# Walking a Nanobody Across an EIIA Domain, Edit by Edit

At the heart of this binding site sits a methionine on a target helix. It is long, flexible and nonpolar, and in the starting model five different residues of the binder touch it. Much of what follows can be read by asking what happened around it.

The target is a PTS EIIA type-4 domain-containing protein from Enterococcaceae, and the sequence used may be only one domain of it. Such domains belong to the bacterial system that couples sugar uptake to phosphate transfer. The binder is a nanobody, a single antibody domain that recognizes its target mainly through three loops, CDR1 to CDR3.

Target sequence: MLDILLLSHGKLAAGLLDSYNMIVGENDRVSAIGLTDEGIGLFRERLQQYMADKKDRVTLILTDIKGGTPFNEAYNLLLQHPEDIKVVTGMNLPMLIELGMKLEGQTSLSELYADVINVGKEAVSGIEELSQDTDDDIDF

Starting binder sequence: QVQLQESGGGLVQAGGSLRLSCAASGNISSIKVLGWYRQAPGKEREFVAAIISENYILYADSVKGRFTISRDNAKNTVYLQMNSLKPEDTAVYYCASNSFGYWGQGTQVTVSS

This is the structural model for those sequences.
């Protein structure tokens, strides 16, 4: 059984989860923990409690920026549990939506890890004019 | 509190088409997204398709270009048009609400070679 954990500075993880819930609906297999002004000690306690509650489960962790405290704590967990944890940085809402829909299917942690990285990259795009003017389309 | 009923399955030759339906009833105001999933004999259940919002649709890579999902809100029904069917598409197809764990009974699709 696979779970998703969002880690961020501040309220970003909670905000992503709130947006996910608005669009797709609540999902007990998706959780969020933010590093607040209460400090790293409390953040670690919440993370440790999460991992204890999810014993014997696999977890895909999404973090905000690489090299920040939430990432470093996630990386430490990966080192302790290398077969049960994968970490991806630079999380965005399309990544979470696709993961949430796929959790009900059987997709391995390794497959979800690779898939979500591609989803995240493809979701970031510039918007250009999509319609062509009629002078290009007049011969349809 | 929510009932999901799939229909439209059957036996079809490779290259053929089928259209599956998922009718939702009961307390449907709590449903935001309905997805299609499938499970082949001896395999794990996998995601197939879902309409996330009006212009945001997800497909599994294995069905892109062959399957089309659509929705009729007046009938509270989601459809899966399956074209260019292959034997590997043989499975029980399920409609599900991700948020509340509601699942239909499933409809069998069998694609003969």
């Amino acid at each position: 059984m696979l779970d998703i954990l969002l880690l961020s500075h501040g309220k970003l993880a909670a905000g992503l989860l709130d947006s996910y819930n608005m669009i797709v609906g609540e999902n007990d297999r998706v959780s969020a923990i933010g590093l607040t002004d209460e400090g790293i000690g409390l953040f670690r306690e919440r993370l440790q409690q999460y991992m204890a509650d999810k014993k014997d489960r696999v977890t895909l962790i999404l973090t905000d920026i690489k090299g920040g405290t939430p990432f470093n704590e996630a990386y430490n967990l990966l080192l302790q549990h290398p077969e049960d944890i994968k970490v991806v940085t630079g999380m965005n809402l399309p990544m979470l939506i696709e993961l949430g829909m796929k959790l009900e299917g059987q997709t391995s942690l390794s497959e979800l890890y690779a898939d979500v990285i591609n989803v995240g990259k493809e979701a970031v795009s510039g918007i250009e004019e999509l319609s062509q003017d009629t002078d290009d389309d007049i011969d349809f | 509190q929510v009932q999901l009923q799939e229909s439209g399955g059957g036996l079809v030759q490779a290259g053929g088409s089928l259209r599956l339906s998922c009718a939702a009833s009961g307390n449907i105001s709590s449903i935001k997204v309905l997805g299609w999933y499938r499970q082949a004999p001896g395999k794990e259940r996998e995601f197939v398709a879902a309409i996330i919002s009006e212009n945001y649709i997800l497909y599994a890579d294995s069905v892109k270009g062959r399957f089309t999902i659509s929705r009729d809100n007046a009938k509270n029904t989601v459809y899966l048009q399956m074209n260019s069917l292959k034997p590997e598409d043989t499975a029980v197809y399920y409609c599900a609400s991700n948020s509340f764990g509601y699942w239909g009974q499933g409809t069998q699709v069998t694609v003969s070679s």

Every structure and every effect described here comes from a model, and nothing has been checked at the bench. Residues are counted straight along each chain, not by an antibody numbering scheme.

The methionine is target M101. In the starting model, binder V33 (CDR1), I52 and L58 (both CDR2), and the framework residues Y37 and F47 all met it. Y37 also hydrogen-bonded through its side chain to M101's backbone. Nearby, the side chain of binder R45 hydrogen-bonded to the backbone of target E104, and W103 rested against E104. At the other end of the site, the side chain of binder K32 (CDR1) hydrogen-bonded to the backbone of target N21 and M22 and lay along V24. The site is therefore a largely nonpolar patch (I23, V24, P94, I97, M101) with polar and charged residues around it.

## 1. V33E + I52V + S99A

The first candidate changed one residue in each CDR. Under V33E + I52V + S99A, the predicted affinity of this binder moved downward, so the starting design remained the current lead.

V33 had lain against target M101; E33 touched both V24 and M101. V52 made only slight contact with I23 and I97, where I52 had sat firmly on I97 and M101. A99 gained a backbone-to-backbone hydrogen bond with V24, and binder F100 reached M101. A likely reason for the loss is the charge on E33, which is poorly suited to nonpolar neighbors, though the three edits cannot be separated.

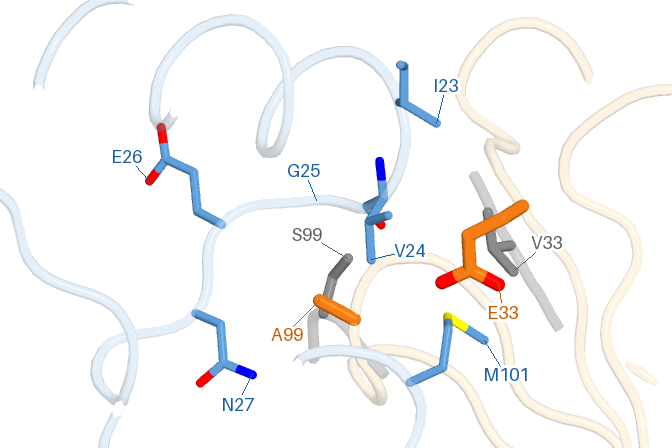
Edits V33E and S99A near target residues V24, G25 and M101, with the old side chains in gray, the new ones in orange and the target's residues in blue. Only one of the repeated predictions is pictured each time, with dashes for its possible hydrogen bonds; the text follows the consensus of the predictions, so the two can differ.

## 2. I52V + Y56M + S99K

This candidate made two edits in CDR2 and one in CDR3. The I52V + Y56M + S99K mutation was predicted to compromise affinity for the target, and the current lead stood.

Contacts were both won and lost. M56 settled on target P94 and I97, which Y56 had only grazed, and K99 formed a backbone-to-backbone hydrogen bond with V24. V52, however, had only a light touch on I23 and I97, and K32 gave up its hydrogen bonds to N21 and M22 along with its contact to V24. The contacts alone do not settle why the balance came out negative.

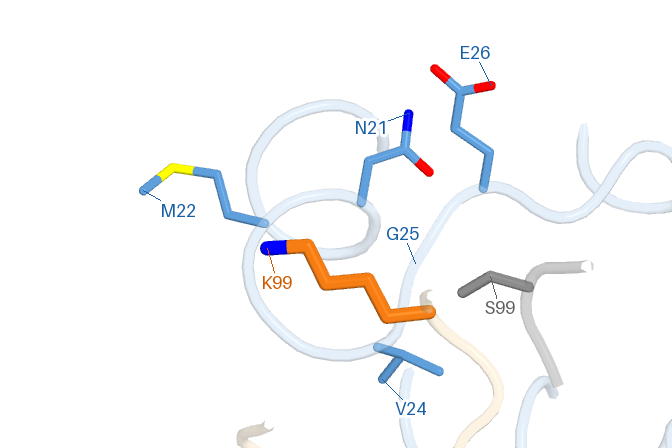
Edit S99K beside target residues M22, V24 and G25.

## 3. L34I + S53L + Y56M

Here one edit fell in CDR1 and two in CDR2. In the computational screen, L34I + S53L + Y56M was predicted to strengthen binding, and all three edits were carried into the current lead.

Residue 34 had no steady target contact before or after. S53 had none either, but L53 lay against target I23. M56 again covered P94 and I97. K32 lost its hydrogen bond to N21 and its contact with V24, yet kept the one to M22 and moved onto I23, while I52 let go of M101. The gain plausibly came from placing nonpolar side chains on nonpolar target residues, although L53 and M56 arrived together and cannot be credited separately.

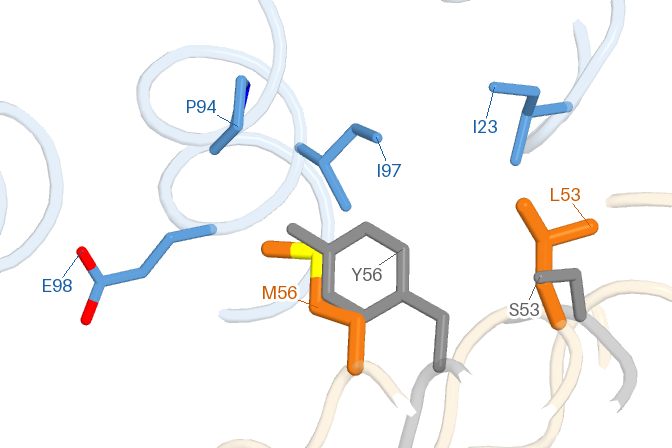
Edits S53L and Y56M near target residues I23, P94 and I97.

## 4. V33I + I52L + S99T

This candidate exchanged side chains for others of broadly similar character, one in each CDR. The V33I + I52L + S99T variant's affinity for the target was estimated to be far lower than that of the current lead, which was kept.

The new model was not short of contacts. L52 reached target I23 and M101, though it left I97, and T99 met N27. But I33 no longer touched I23, K32 traded its hydrogen bond to M22 for one to N21 and also left I23, and A50 came away from M101. One possible reason is size: the larger side chain at 33 may have disturbed its neighbors.

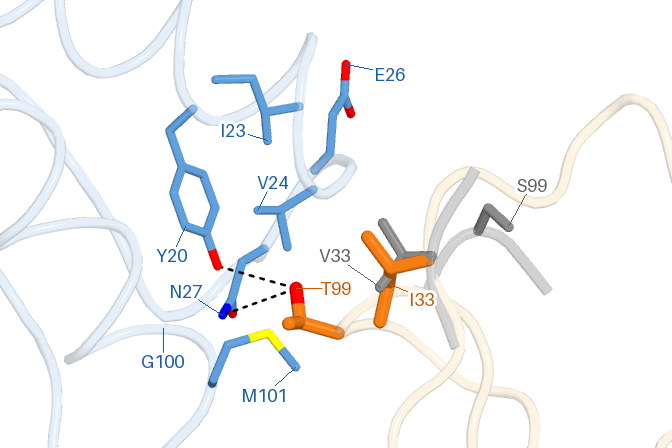
Edits V33I and S99T near target residues V24, N27 and M101, with the old binder laid onto the new pose.

## 5. M56I + L58N + N98I

Two CDR2 edits were joined here by one in CDR3. Basically, M56I + L58N + N98I pushed predicted binding steeply downward, and the current lead was unchanged.

In that lead, M56 covered target P94 and I97, L58 lay against E98 and M101, and N98 made slight contact with V24. The model of the new candidate was too uncertain for its contacts to be read. The most suspect edit is L58N, since it put a polar amide where a nonpolar side chain had met M101, but nothing here isolates it.

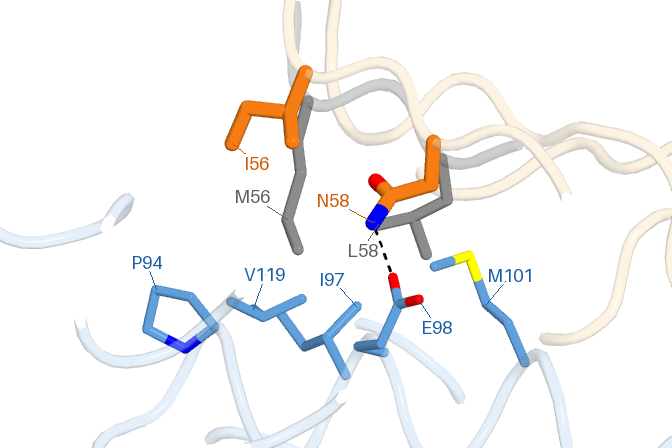
Edits M56I and L58N near target residues P94, I97, E98 and M101.

## 6. V33T + L53A + N98W

This candidate altered all three CDRs, shrinking one side chain and greatly enlarging another. Under V33T + L53A + N98W, the predicted affinity of this binder moved far downward, and the current lead stayed in place.

W98 lay across target V24, M101 and E104, and R45 formed a salt bridge with E104. T33 hydrogen-bonded to the backbone of I23 but lost its contact with V24. Elsewhere, A53 only brushed I23, K32 lost both its hydrogen bond to M22 and its place on I23, and A50 left M101. The weaker nonpolar cover over I23 may explain part of the loss.

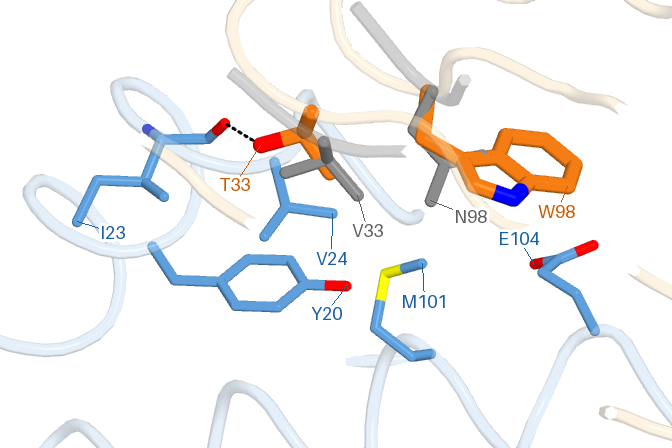
Edits V33T and N98W near target residues I23, V24, M101 and E104.

## 7. V33A + I52V + S99K

Again each CDR received one edit, and two of them, I52V and S99K, had been tried before on the starting design. The V33A + I52V + S99K mutation was predicted to boost affinity for the target, and all three edits joined the current lead.

The contacts do not explain this. A33 kept target V24 and M101 but gave up I23, V52 held on to I97 as I52 had, residue 99 had no steady contact in either model, and K32 lost its hydrogen bond to M22. What the result does teach is context: edits that had been part of a losing set on one background belonged to a winning set on another.

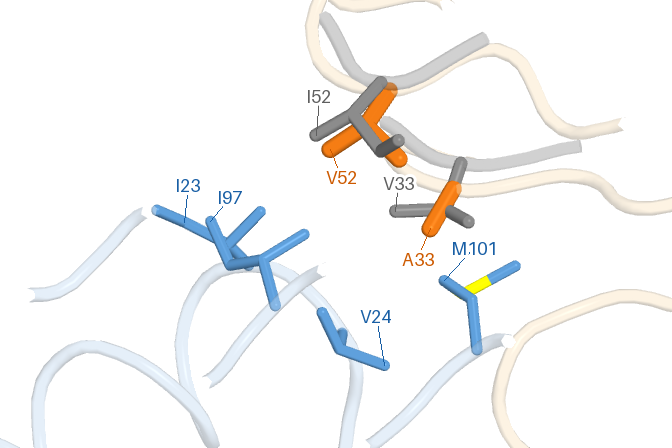
Edits V33A and I52V near target residues I23, V24, I97 and M101.

## 8. K32E + G35S + L53I

Two edits in CDR1 and one in CDR2 made up this candidate. In the computational screen, K32E + G35S + L53I was predicted to weaken binding severely, so the current lead was retained.

K32 and L53 had both lain against target I23; E32 and I53 only skimmed it. S35 made the same slight contact with M101 as G35. A33 lost V24 and M101, and R45 exchanged its hydrogen bond to the backbone of E104 for a salt bridge with that residue's side chain. The thinner cover over I23 is a reasonable suspect, but three edits changed at once.

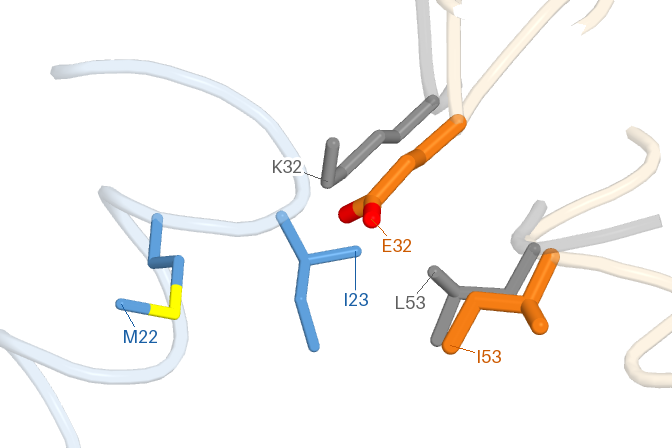
Edits K32E and L53I near target residues M22 and I23.

## 9. I28L

This was a single edit in CDR1, exchanging one nonpolar side chain for another of the same size. The I28L variant's affinity for the target was estimated to be close to that of the current lead, and the edit was not carried forward.

Neither I28 nor L28 had a steady contact with the target. A conservative exchange away from the interface would be expected to matter little, and the prediction agreed.

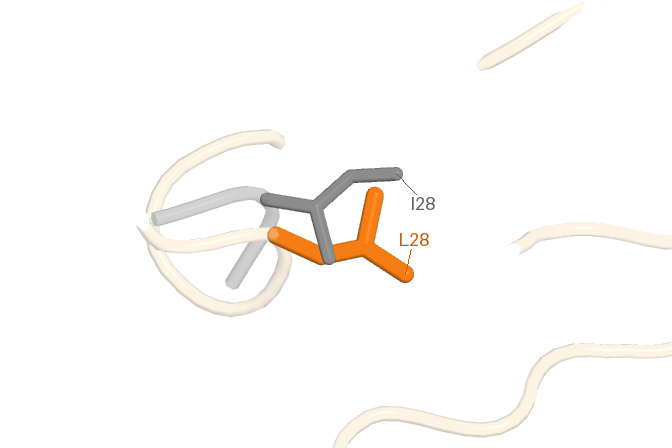
Edit I28L, with no target residue close enough to be drawn.

## 10. A33V + L53P + L58V

This candidate restored the original valine at 33 and changed two CDR2 positions. Basically, A33V + L53P + L58V pushed predicted binding steeply downward, and the current lead held.

V33 met target V24 and M101, just as A33 had, and P53 still lay against I23. The visible losses were in CDR2: V58 kept E98 but not M101, and V52 came away from I97. Valine is shorter than leucine, which may be why position 58 no longer reached M101. Whether that drove the result is open.

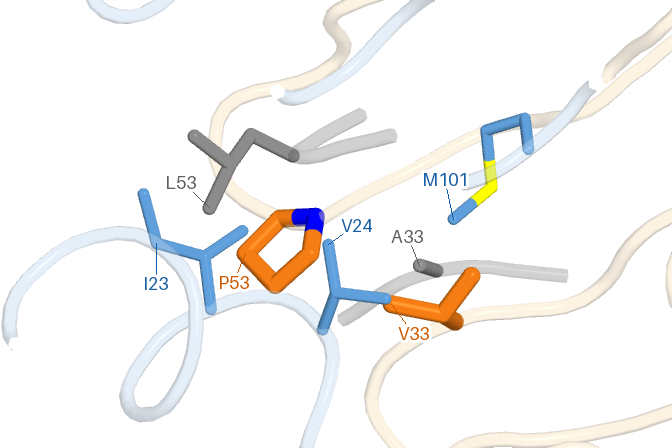
Edits A33V and L53P near target residues I23, V24 and M101.

## 11. G35M + A50L + N98T

Here two small residues, one in CDR1 and one in CDR2, became large, and a CDR3 asparagine became threonine. Under G35M + A50L + N98T, the predicted affinity of this binder moved far downward, and the current lead was kept.

Previously G35 had grazed target M101, A50 had rested on it, and N98 had touched V24. No trustworthy arrangement emerged for the new candidate, so its contacts cannot be compared. The added bulk at 35 and 50, both close to M101, may have been too much for the space available.

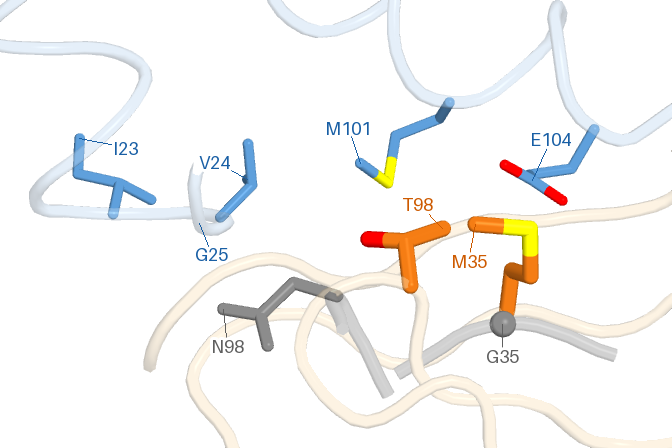
Edits G35M and N98T near target residues V24, G25 and M101.

## 12. A33V + M56Y + F100K

This candidate put the original side chains back at 33 and 56 and added a charge in CDR3. The A33V + M56Y + F100K mutation was predicted to compromise affinity for the target badly, and the current lead remained.

K100 formed a salt bridge with target D28 and stayed against E104, V33 touched I23, V24 and M101, and K32 regained its hydrogen bond to M22. Against that, Y56 only skimmed P94 and V119 where M56 had covered P94 and I97, and A50 left M101. Losing the nonpolar cover from M56 is a plausible cause, though not an isolated one.

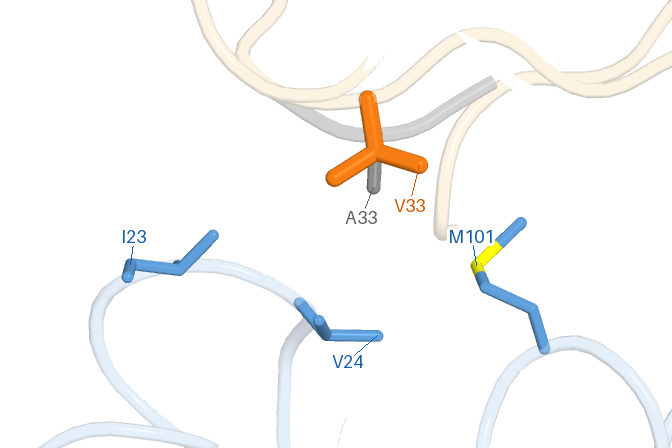
Edit A33V near target residues I23, V24 and M101.

## 13. N98L

This was a single edit in CDR3. In the computational screen, N98L was predicted to strengthen binding, and L98 entered the current lead.

N98 had touched only target V24. L98 lay against V24, M101 and E104, and R45 gained a salt bridge with E104, while A33 lost its contact with V24. Because nothing else was changed, the predicted gain belongs to this edit. The likely reason is that a nonpolar leucine suits V24 and M101 better than a polar asparagine does.

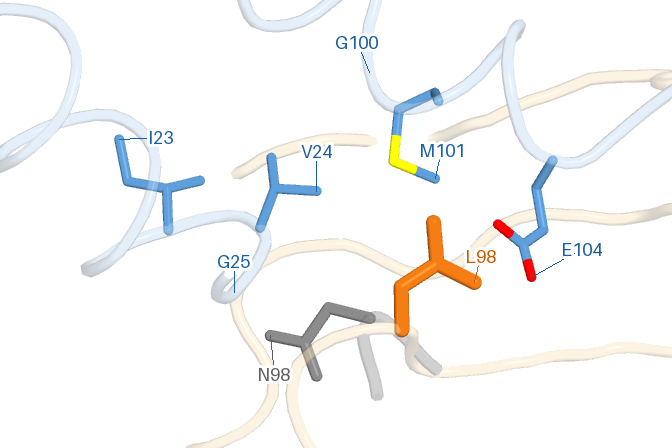
Edit N98L near target residues V24, M101 and E104.

## 14. L98E

The same CDR3 position was changed again, on its own. The L98E variant's affinity for the target was estimated to be lower than that of the current lead, which kept its leucine.

E98 made only slight contact with target V24 and lost M101 and E104. R45's salt bridge with E104 disappeared, as did K99's hydrogen bonds to the backbone of M22 and V24. A33 returned to V24, and F100 moved onto M101 and E104, without making up the difference. A negative charge is probably a poor match for this largely nonpolar spot.

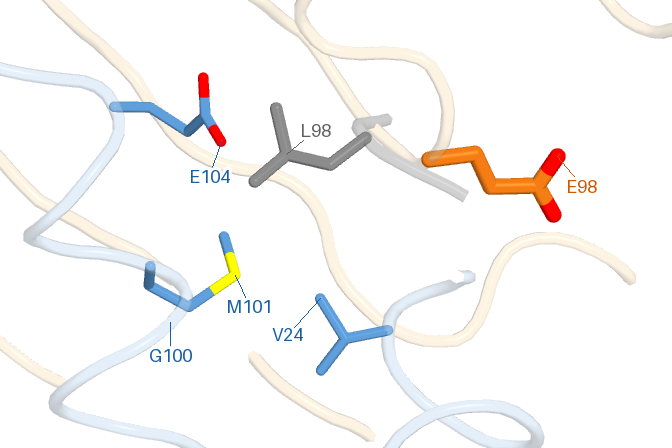
Edit L98E near target residues V24, M101 and E104.

## 15. A33F + V52F + L58F

Three phenylalanines went in together, one in CDR1 and two in CDR2. Basically, A33F + V52F + L58F pushed predicted binding steeply downward, and the current lead was not replaced.

The new rings found partners: F33 met target I23, V24, I97 and M101, F52 met I23, and F58 met I97 and M101. But K32 lost I23, and M56 lost both P94 and I97. The combined bulk may have displaced side chains that were already well placed.

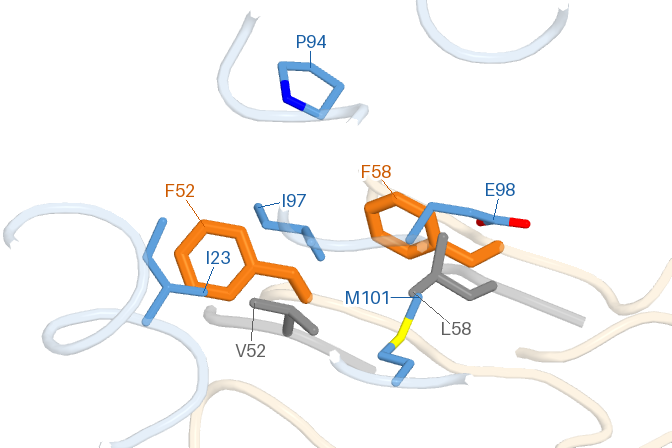
Edits V52F and L58F near target residues I23, I97, E98 and M101.

## 16. K32V + I34L + K99M

This candidate removed two positive charges, one in CDR1 and one in CDR3, and returned residue 34 to leucine. Under K32V + I34L + K99M, the predicted affinity of this binder moved downward, and the current lead stood.

V32 still lay against target I23, and L34 made the same faint contact with M101 as I34. M99 spread over M22, I23, V24 and G25 and kept the backbone-to-backbone hydrogen bond with V24, but a methionine could not replace the hydrogen bond from K99's side chain to the backbone of M22. That loss may account for the drop.

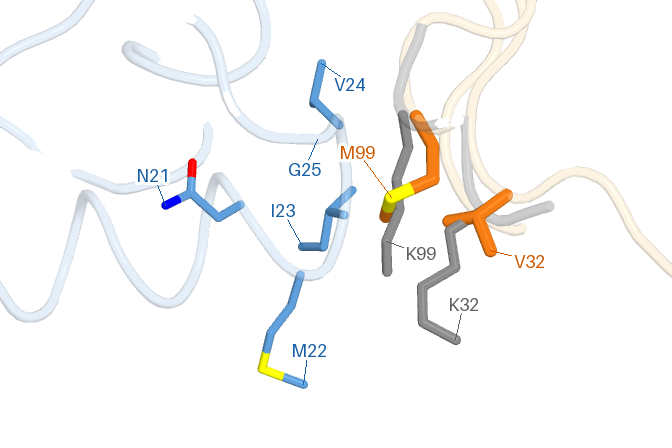
Edits K32V and K99M near target residues M22, I23, V24 and G25.

## 17. Y59L

A single edit was made near the end of CDR2. The Y59L mutation was predicted to spare affinity for the target, leaving it about where it was, and the current lead kept its tyrosine.

Y59 had only a marginal contact with target K102, and so did L59. With so little at stake on either side of the exchange, a neutral result is unsurprising.

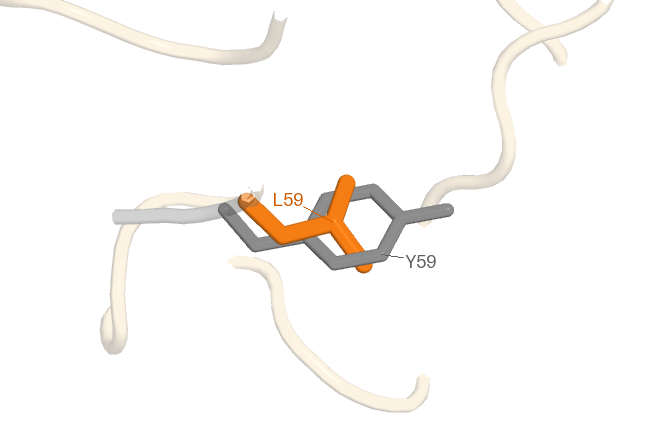
Edit Y59L, with no target residue close enough to be drawn.

## 18. L58F

One of the three earlier phenylalanines was now tried alone, in CDR2. In the computational screen, L58F was predicted to leave binding essentially unchanged, and the current lead kept L58.

L58 had lain against target E98 and M101. F58 kept E98, gave up M101, and picked up I97 and V119. The exchange of one nonpolar contact for others may explain the even result. It also suggests that F58 by itself was not what sank the triple-phenylalanine candidate.

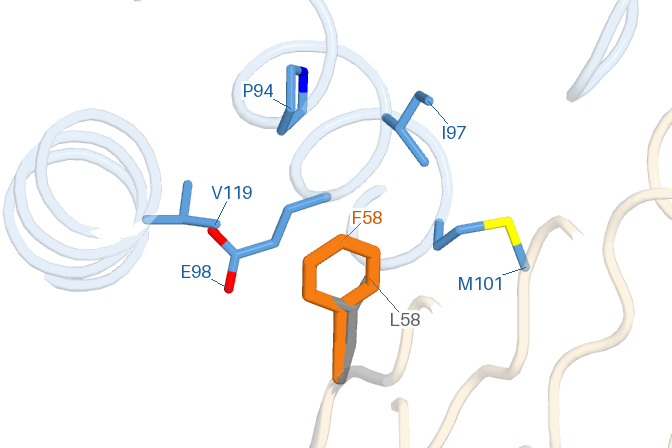
Edit L58F near target residues I97, E98, M101 and V119.

## The final design

The best design overall was the lead established by N98L. It differs from the start by V33A, L34I, I52V, S53L, Y56M, N98L and S99K, and it is predicted to bind far better than the starting design.

Final binder sequence: QVQLQESGGGLVQAGGSLRLSCAASGNISSIKAIGWYRQAPGKEREFVAAIVLENMILYADSVKGRFTISRDNAKNTVYLQMNSLKPEDTAVYYCASLKFGYWGQGTQVTVSS

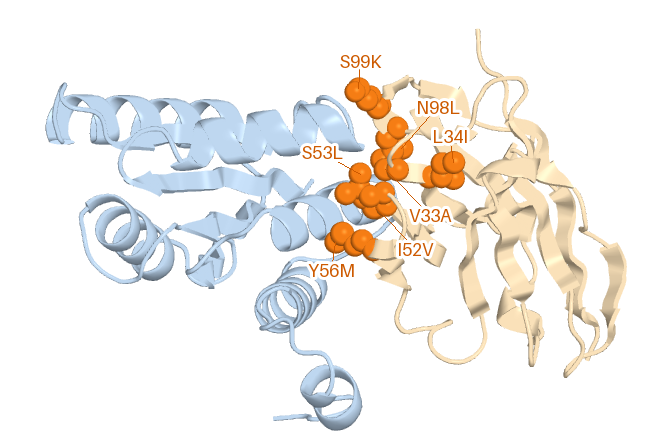
The whole final complex, with the target in pale blue, the binder in pale orange, and the side chains that differ from the start as orange spheres.

## What this target wants from a binder

The predictions favor a nonpolar center with hydrogen bonds around it. Position 98 gives the clearest lesson, because two edits there were tested alone: leucine, against target V24 and M101, was favored over both asparagine and glutamate. In CDR2, M56 covers P94 and I97, V52 meets I97, and L58 meets E98 and M101. Position 58 also tolerated phenylalanine, while asparagine and valine appeared only in candidates that lost heavily.

Small residues seem to suit the center of the site. Alanine at 33 came in with a winning set, and every candidate with a larger side chain there fell well short of an alanine or valine lead, though always with other edits present. Enlarging G35 and A50 together also went badly. L53 was favored when it arrived, and alanine, isoleucine and proline there all belonged to losing sets. Yet neither A33 nor L53 is among the main contacts of the final model, so their roles are less certain.

At the rim, the predictions favor lysine at 99, whose side chain hydrogen-bonds to the backbone of M22, and lysine at 32, which lies along I23. The framework contributes too: Y37 hydrogen-bonds to the backbone of M101, and R45 both hydrogen-bonds to the backbone of E104 and forms a salt bridge with it.

What to avoid is negative charge against the nonpolar patch, as L98E showed alone and V33E suggested in company, and bulk added at several central positions at once. One blemish remains: binder D61 sits close to target D115, two like charges, and no candidate tested a change there.